# Fitting a helical minibinder to the strands and loops of a YolD-like protein

How do you cover a surface where greasy side chains sit among charges and polar backbone groups? Burying the grease pays, but any polar group stripped of water needs a new partner. That is the problem posed by this YolD-like protein from Thermoactinomycetaceae, approached here with a 72-residue helical minibinder. All structures and binding effects below come from computer prediction, not from the bench.

Target sequence: MNIHKVSDPVQRTFQNHHTSSMFSLEHTIELIDRIQKAYENNSPILLVYRTPFGHRQFCGFVDRIEPDDRTIHLFNGSIKRKIDLTSMVTLELV

Starting binder: PSKEEIRERLLRMIEREYEELERERERLLRELREARGRGDEEEARRVRREIMRKFMGIGNFLDEYEEAVRRL

The two are predicted to dock like this:
């Protein structure tokens, strides 16, 4: 199959990926604001995030944000989870 | 049954559990947002407790279990 045929899926995917990255950055900033609010209020969150096996979820509390690593650290009792900020899909204050 | 067959059966069961959790999450979050939107704080607290009960334990455990099953 020629990857450069009409309606090139590679080009379409690149355009969608680029656009999604710009919107994902704005989306991620909004989610970071929600994370900071949850941390300040000691409010639990329900986070949905991407994995190679599909969307997964974590319900718990914000431990800290590590901006240099582009991660958020969450906990639920003794369970700890490190999530890449760009993998976040939705975050709800519970 | 082979180790591979056991792994496949467990992964299918795990996927069904995630699908059910997703449906319940969507329902409960909708109920929470609606209760908060109308200012019904008693209902919002009830729904919040249900979310925490359901997802702070089972959802996190399922992730650990899936990782172990995939290493079989």
């Amino acid at each position: 199959m020629n990857i450069h045929k009409v309606s090139d899926p590679v080009q379409r995917t690149f355009q969608n990926h680029h656009t999604s990255s710009m919107f994902s950055l704005e989306h991620t900033i909004e989610l970071i604001d929600r994370i900071q609010k949850a941390y300040e209020n000691n409010s639990p969150i329900l986070l949905v995030y991407r994995t190679p096996f599909g969307h997964r979820q974590f319900c718990g509390f914000v431990d800290r944000i590590e901006p240099d690593d582009r991660t958020i650290h969450l906990f639920n009792g003794s369970i700890k989870r490190k999530i890449d900020l760009t993998s976040m899909v939705t975050l709800e204050l519970v | 049954p082979s180790k591979e067959e056991i792994r496949e059966r467990l992964l299918r069961m795990i996927e069904r559990e995630y699908e059910e959790l997703e449906r319940e999450r969507e329902r409960l979050l909708r109920e929470l947002r609606e209760a908060r939107g109308r200012g019904d704080e008693e209902e919002a607290r009830r729904v919040r407790r249900e979310i925490m009960r359901k997802f702070m334990g089972i959802g996190n455990f399922l992730d650990e279990y899936e990782e172990a099953v995939r290493r079989l």

Mutations are always in the binder, and each trial is compared with the parent sequence, meaning the best design so far.

## Helix 1 and the target's chain end

Trial 1 combines Leu21Arg and Arg48Gln. Leu21 only grazes target Gln57, while Arg48 rests on target Pro44 and Val94 and hydrogen bonds to the Val94 backbone. The pair is predicted to bind more loosely than the parent sequence. No reliable pose emerges, so neither mutation can be singled out.

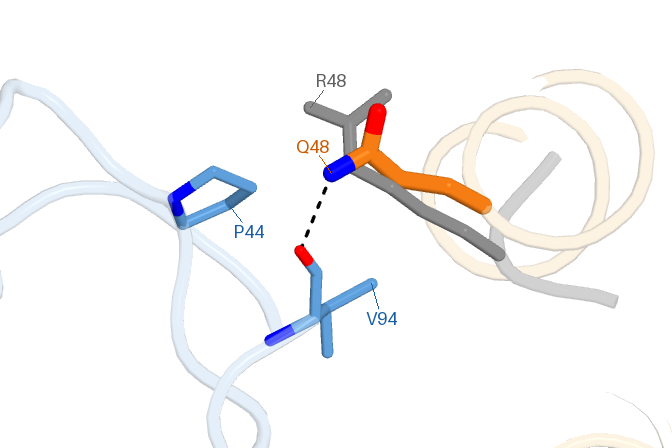
Arg48Gln beside target Pro44 and Val94, with the old side chain gray, the new one orange and target residues blue. In every panel, a dashed line is a polar contact in that particular model; the discussion ignores those that don't recur across predictions.

Trial 2 makes Tyr18Leu and Leu21Lys. Tyr18 lies against target Arg56, and Leu21 skims Gln57. The predicted effect is much stronger binding, and this becomes the parent sequence. The binder shifts: Leu18 meets target Gly54, Lys21 hydrogen bonds to Gln57 through a backbone group, and binder Leu11 and Ile14 reach target Phe53. Some hydrogen bonds to the target's chain end disappear, but covering that aromatic ring plausibly outweighs them.

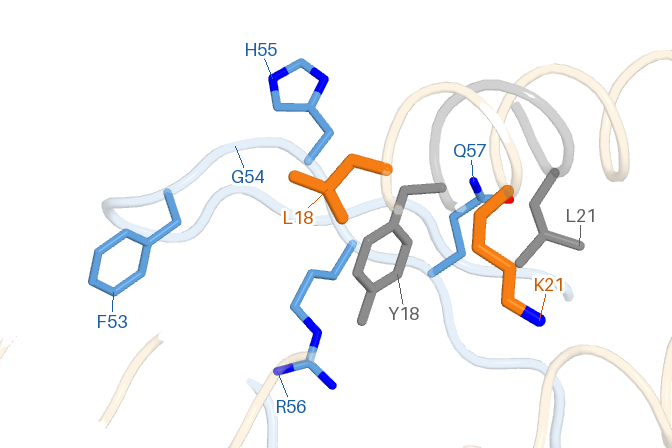
Tyr18Leu and Leu21Lys near target Phe53, Gly54, Arg56 and Gln57.

## Contacts across all three helices

Trial 3 brings Leu18Phe, Ile51Leu, Glu66Asp and Arg70Ser. Leu18 touches target Gly54, and Ile51 touches Cys59 and Val94. Glu66 and Arg70 both lean on Phe53, with Glu66 also forming a salt bridge to target Arg56. The modelled interaction loses a great deal of strength, and its pose is uncertain. Shorter side chains at 66 and 70 might fall short of their partners, though any of the mutations could be responsible.

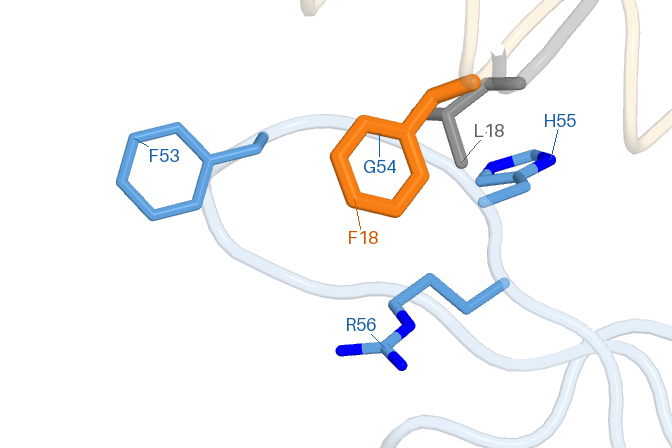
Leu18Phe, overlaid on the parent pose, near target Phe53, Gly54 and Arg56.

Trial 4 tests Met52Asp and Met56Pro. Met52 covers target Pro44, Cys59 and Phe61 and shares a backbone hydrogen bond with Asn76, which Met56 also touches. This variant is predicted to be far looser than the parent sequence, with no trustworthy placement. Aspartate would put charge on a nonpolar patch, and proline could distort the binder's loop.

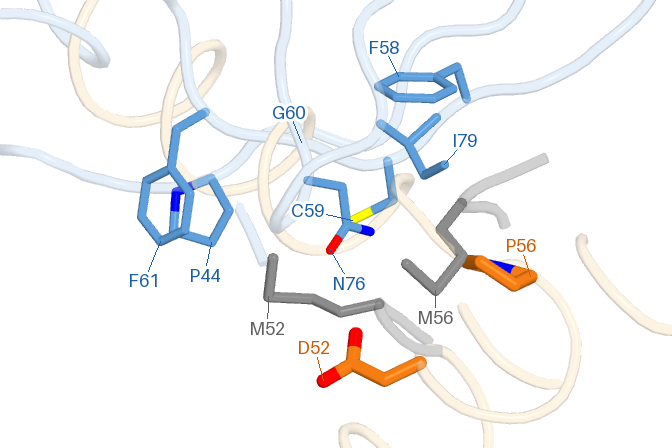
Met52Asp and Met56Pro, overlaid on the parent pose, near target Pro44, Cys59, Phe61 and Asn76.

Trial 5 pairs Ile51Met with Glu66Arg. Ile51 sits on target Cys59 and Val94, while Glu66 contacts Phe53 and pairs with Arg56. The expected effect is much weaker binding, and the binder's position is unresolved. Turning a salt bridge into facing positive charges is a reasonable suspect, but Met51 may contribute.

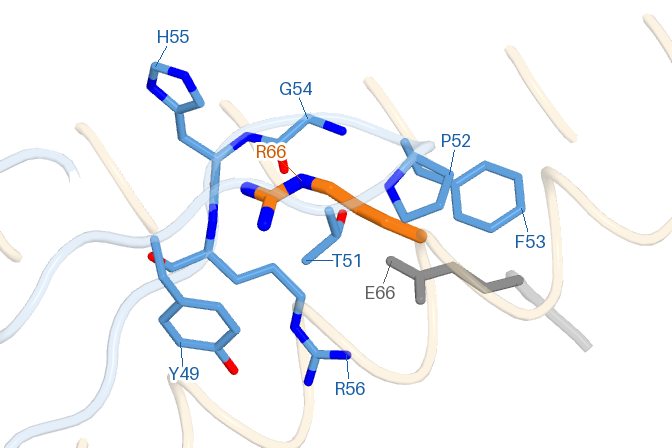
Glu66Arg, overlaid on the parent pose, near target Phe53 and Arg56.

## The target's Phe53 loop and Cys59 patch

Trial 6 introduces Leu18Gln, Glu22Ser, Met56Arg and Gly59Asn. Leu18 touches target Gly54, Glu22 brushes Gln57, Met56 touches Asn76, and Gly59 has no lasting partner. The computed interaction gains strength, and all four mutations enter the parent sequence. Gln18 keeps the Gly54 contact and adds a hydrogen bond to the target's Phe53 backbone, while the other positions behave much as before. That bond is the visible candidate, although this trial cannot isolate it.

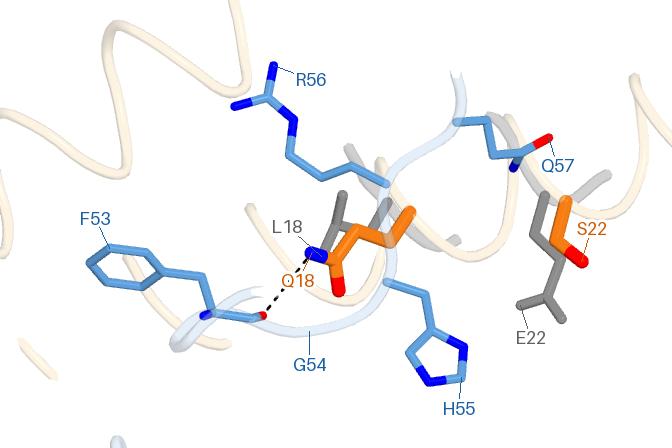
Leu18Gln and Glu22Ser near target Phe53, Gly54 and Gln57.

Trial 7 makes Gln18Leu and Ile51Met. Gln18 bonds to the target's Phe53 backbone and touches Gly54; Ile51 contacts Cys59 and Val94. The prediction is a far looser complex. Leu18 keeps only Gly54, Met51 trades Cys59 for Leu46, and binder Arg70 leaves Phe53 as Tyr65 reaches it. Both the lost bond and the repacking could matter.

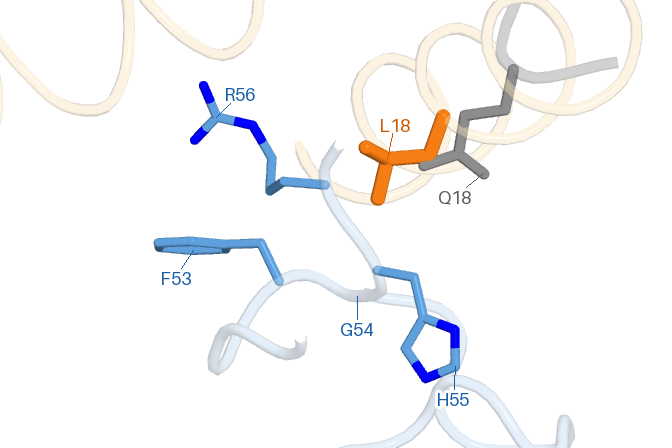
Gln18Leu near target Phe53 and Gly54.

Trial 8 combines Gln18Leu with Met52Phe. Gln18 holds the target's Phe53 loop, and Met52 spans Pro44, Cys59 and Phe61. Binding is predicted to get weaker. Phe52 reproduces methionine's contacts, including the backbone bond with Asn76, so the clearest loss is the hydrogen bond that leucine's side chain cannot make.

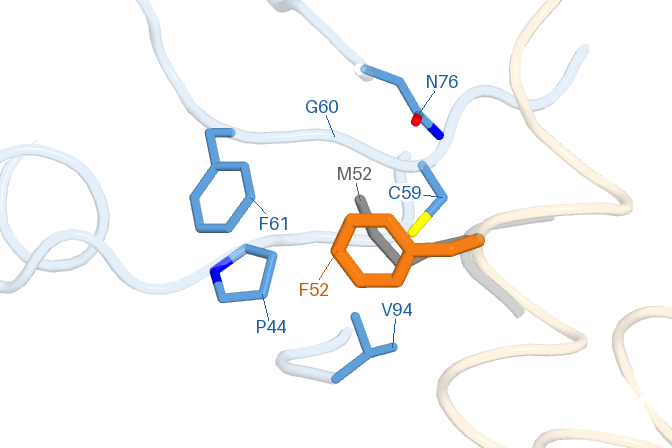
Met52Phe near target Pro44, Cys59, Phe61 and Asn76.

Trial 9 tests Arg36Lys with Met52Phe. Arg36 hydrogen bonds to the target's Val94 backbone, and Met52 covers the Cys59 patch. The predicted interaction loses strength against the parent sequence. Phe52 spreads onto target Gly60 and Asn76, but Lys36 only grazes Val94. Lysine may lack the reach of arginine's guanidinium group, and the wider Phe52 contact does not rescue the pair.

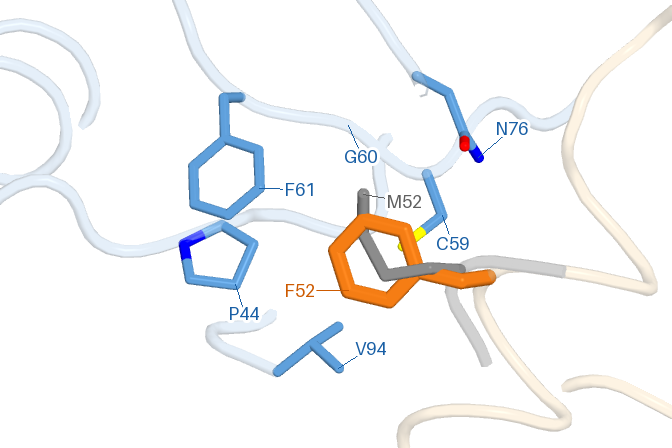
Met52Phe near target Pro44, Cys59, Gly60, Phe61 and Asn76.

Trial 10 is Gln18Leu alone, replacing the amide that bonds to the target's Phe53 backbone. It is predicted to bind far more loosely, and no dependable pose results. Leucine served in an earlier parent sequence, but in this background glutamine's hydrogen bond appears to help fix the binder in place.

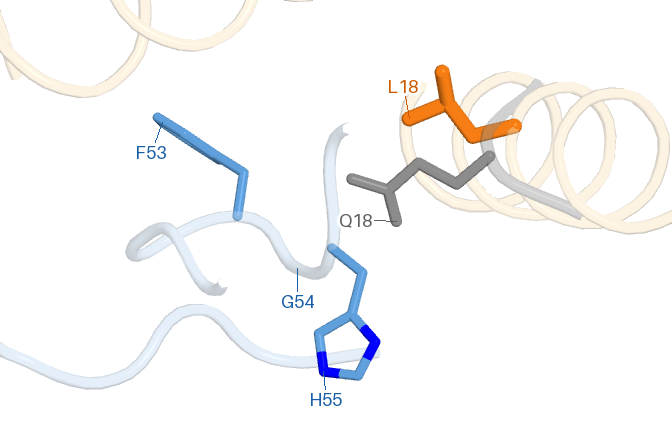
Gln18Leu, overlaid on the parent pose, near target Phe53, Gly54 and His55.

## Nonpolar contacts on the target's ring and strands

Trial 11 makes Val69Ile, where valine touches target Phe53. Binding is expected to get neither stronger nor weaker, and the parent sequence stays. Ile69 still meets the ring while binder Arg70 loses it, so the extra carbon may simply redistribute the packing.

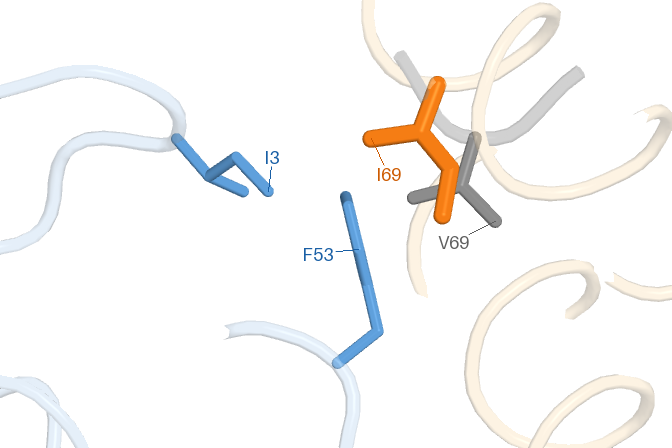
Val69Ile near target Ile3 and Phe53.

Trial 12 is Leu29Glu. Leu29 lies against target Leu46 and Glu92. The modelled interaction weakens sharply, leaving no credible pose. A carboxylate here would probably both spoil the nonpolar contact with Leu46 and repel Glu92.

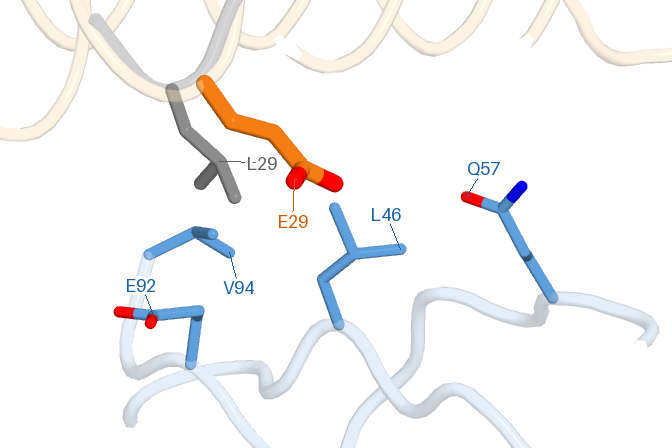
Leu29Glu, overlaid on the parent pose, near target Leu46 and Glu92.

Trial 13 combines Leu11Phe, Ser22Gly, Arg36Lys and Phe55Tyr. Leu11 touches target Phe53, Ser22 skims Gln57, and Arg36 bonds to Val94. Phe55 covers Leu46, Gln57 and Cys59, pairing backbone to backbone with Cys59. The set is predicted to be far looser than the parent sequence.

The binder moves. Tyr55 gains a hydrogen bond to Gln57 but loses the backbone pairing, Lys36 loses its bond, and binder positions 11, 14 and 18 let go of the Phe53 loop. New contacts, including a salt bridge from binder Arg33 to target Glu92, apparently cannot compensate.

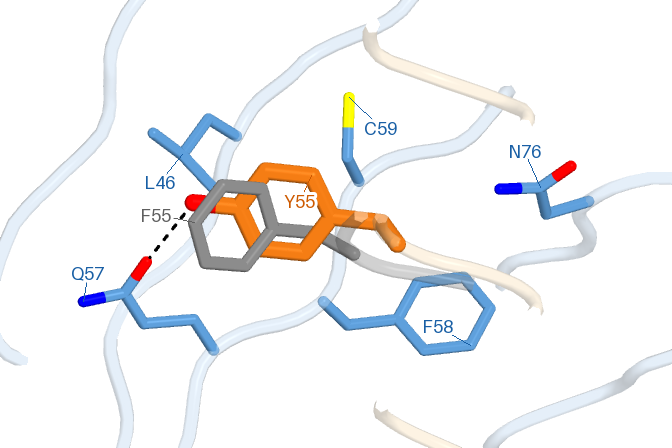
Phe55Tyr near target Leu46, Gln57 and Cys59.

Trial 14 makes Gln18Asn and Ile51Phe. Gln18 engages target Phe53 and Gly54, and Ile51 rests on Cys59 and Val94. The predicted effect is much weaker binding. The shorter Asn18 bonds to the target's His55 backbone instead, Phe51 swaps Cys59 for Leu46, and binder Lys21 loses its bond with Gln57. Amide reach and bulk at 51 may both matter, but they are not separated here.

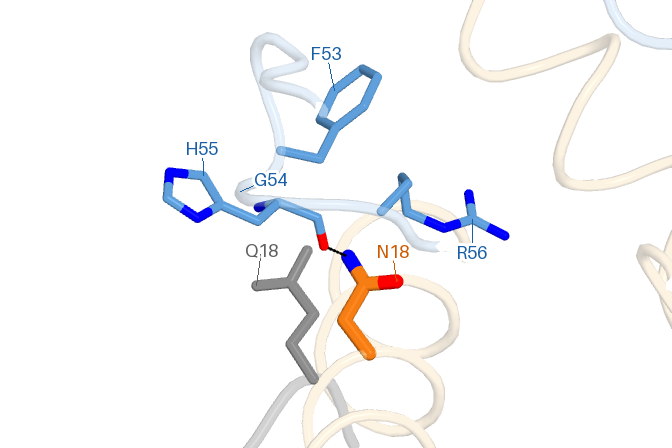
Gln18Asn near target Phe53, Gly54 and His55.

## Helix 3 and the loops around it

Trial 15 is Leu62Tyr, where leucine lies along target Arg56. The computed interaction loses strength. Tyr62 touches the same arginine, so the contacts do not explain the drop.

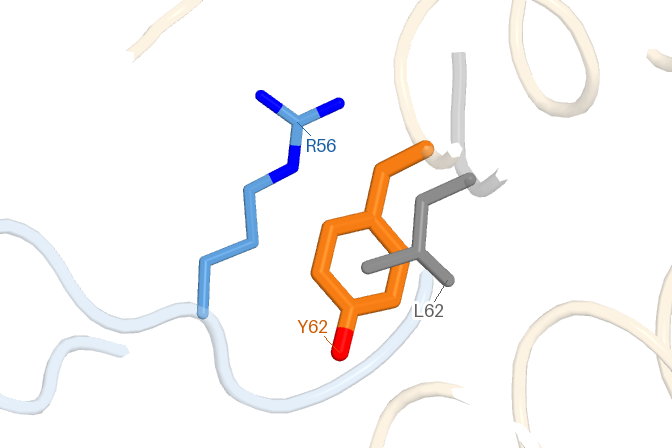
Leu62Tyr beside target Arg56.

Trial 16 is Asn60Ile, at a position with no persistent target contact. It is predicted to bind more tightly and becomes the parent sequence. Ile60 has no steady partner either, but binder Arg56 now reaches target Ile79. The benefit may be indirect, through the shape of the loop leading into helix 3.

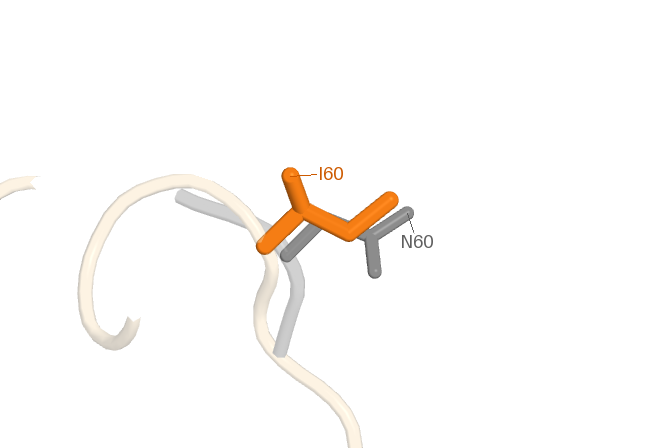
Asn60Ile, with no target residue close enough to be drawn.

Trial 17 applies Gln18Leu to this parent sequence, where Gln18 still touches target Gly54 and bonds to the Phe53 backbone. The expected effect is much weaker binding, without a reliable pose. The dependence on glutamine seems to persist with Ile60 present.

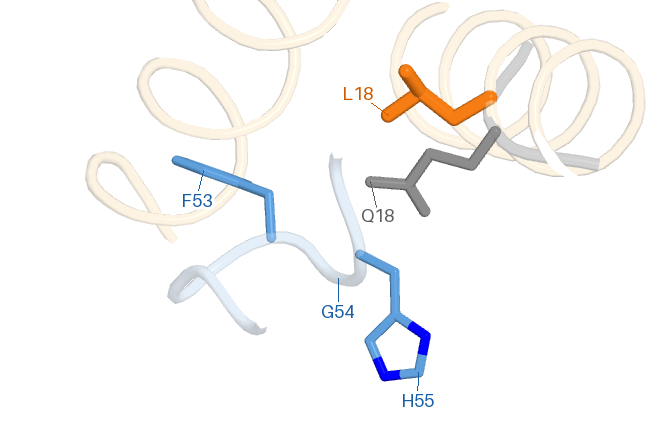
Gln18Leu, overlaid on the parent pose, near target Phe53, Gly54 and His55.

## The interface as a whole

The best design comes from trial 16 and carries Tyr18Gln, Leu21Lys, Glu22Ser, Met56Arg, Gly59Asn and Asn60Ile. It is predicted to bind far better than the start, with a confidently modelled interface.

Final binder: PSKEEIRERLLRMIEREQEEKSRERERLLRELREARGRGDEEEARRVRREIMRKFRGINIFLDEYEEAVRRL

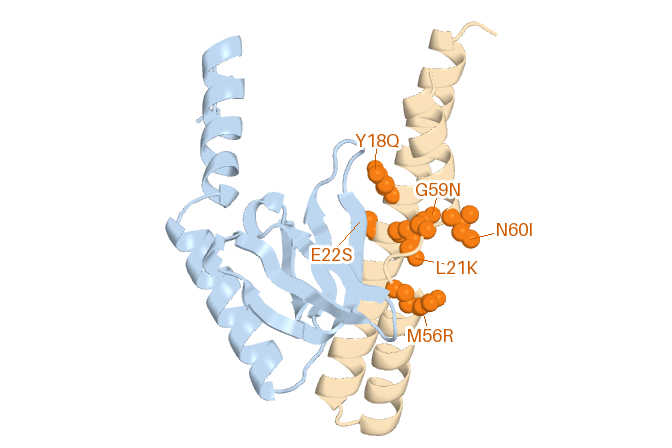
The final complex, with the target pale blue, the binder pale orange and side chains that differ from the start as orange spheres.

The predictions favor a binder that surrounds target Phe53, here with Ile14, Glu66, Val69 and Arg70, while Gln18 hydrogen bonds to its backbone. On the strands, they favor nonpolar side chains: binder Leu29 and Phe55 over target Leu46, and Ile51 and Met52 around Cys59. Binder Arg25 and Arg36 supply hydrogen bonds to target Gln57 and the Val94 backbone, and the acidic Asp63 and Glu66 pair with target Arg56. Isoleucine is preferred over asparagine at binder position 60, despite making no steady contact.

The clearest things to avoid are leucine in place of Gln18, glutamate at 29 and, less severely, tyrosine at 62. Replacing Ile51, Met52, Arg36 or Glu66 is also disfavored in these predictions, although that evidence comes only from combined mutations.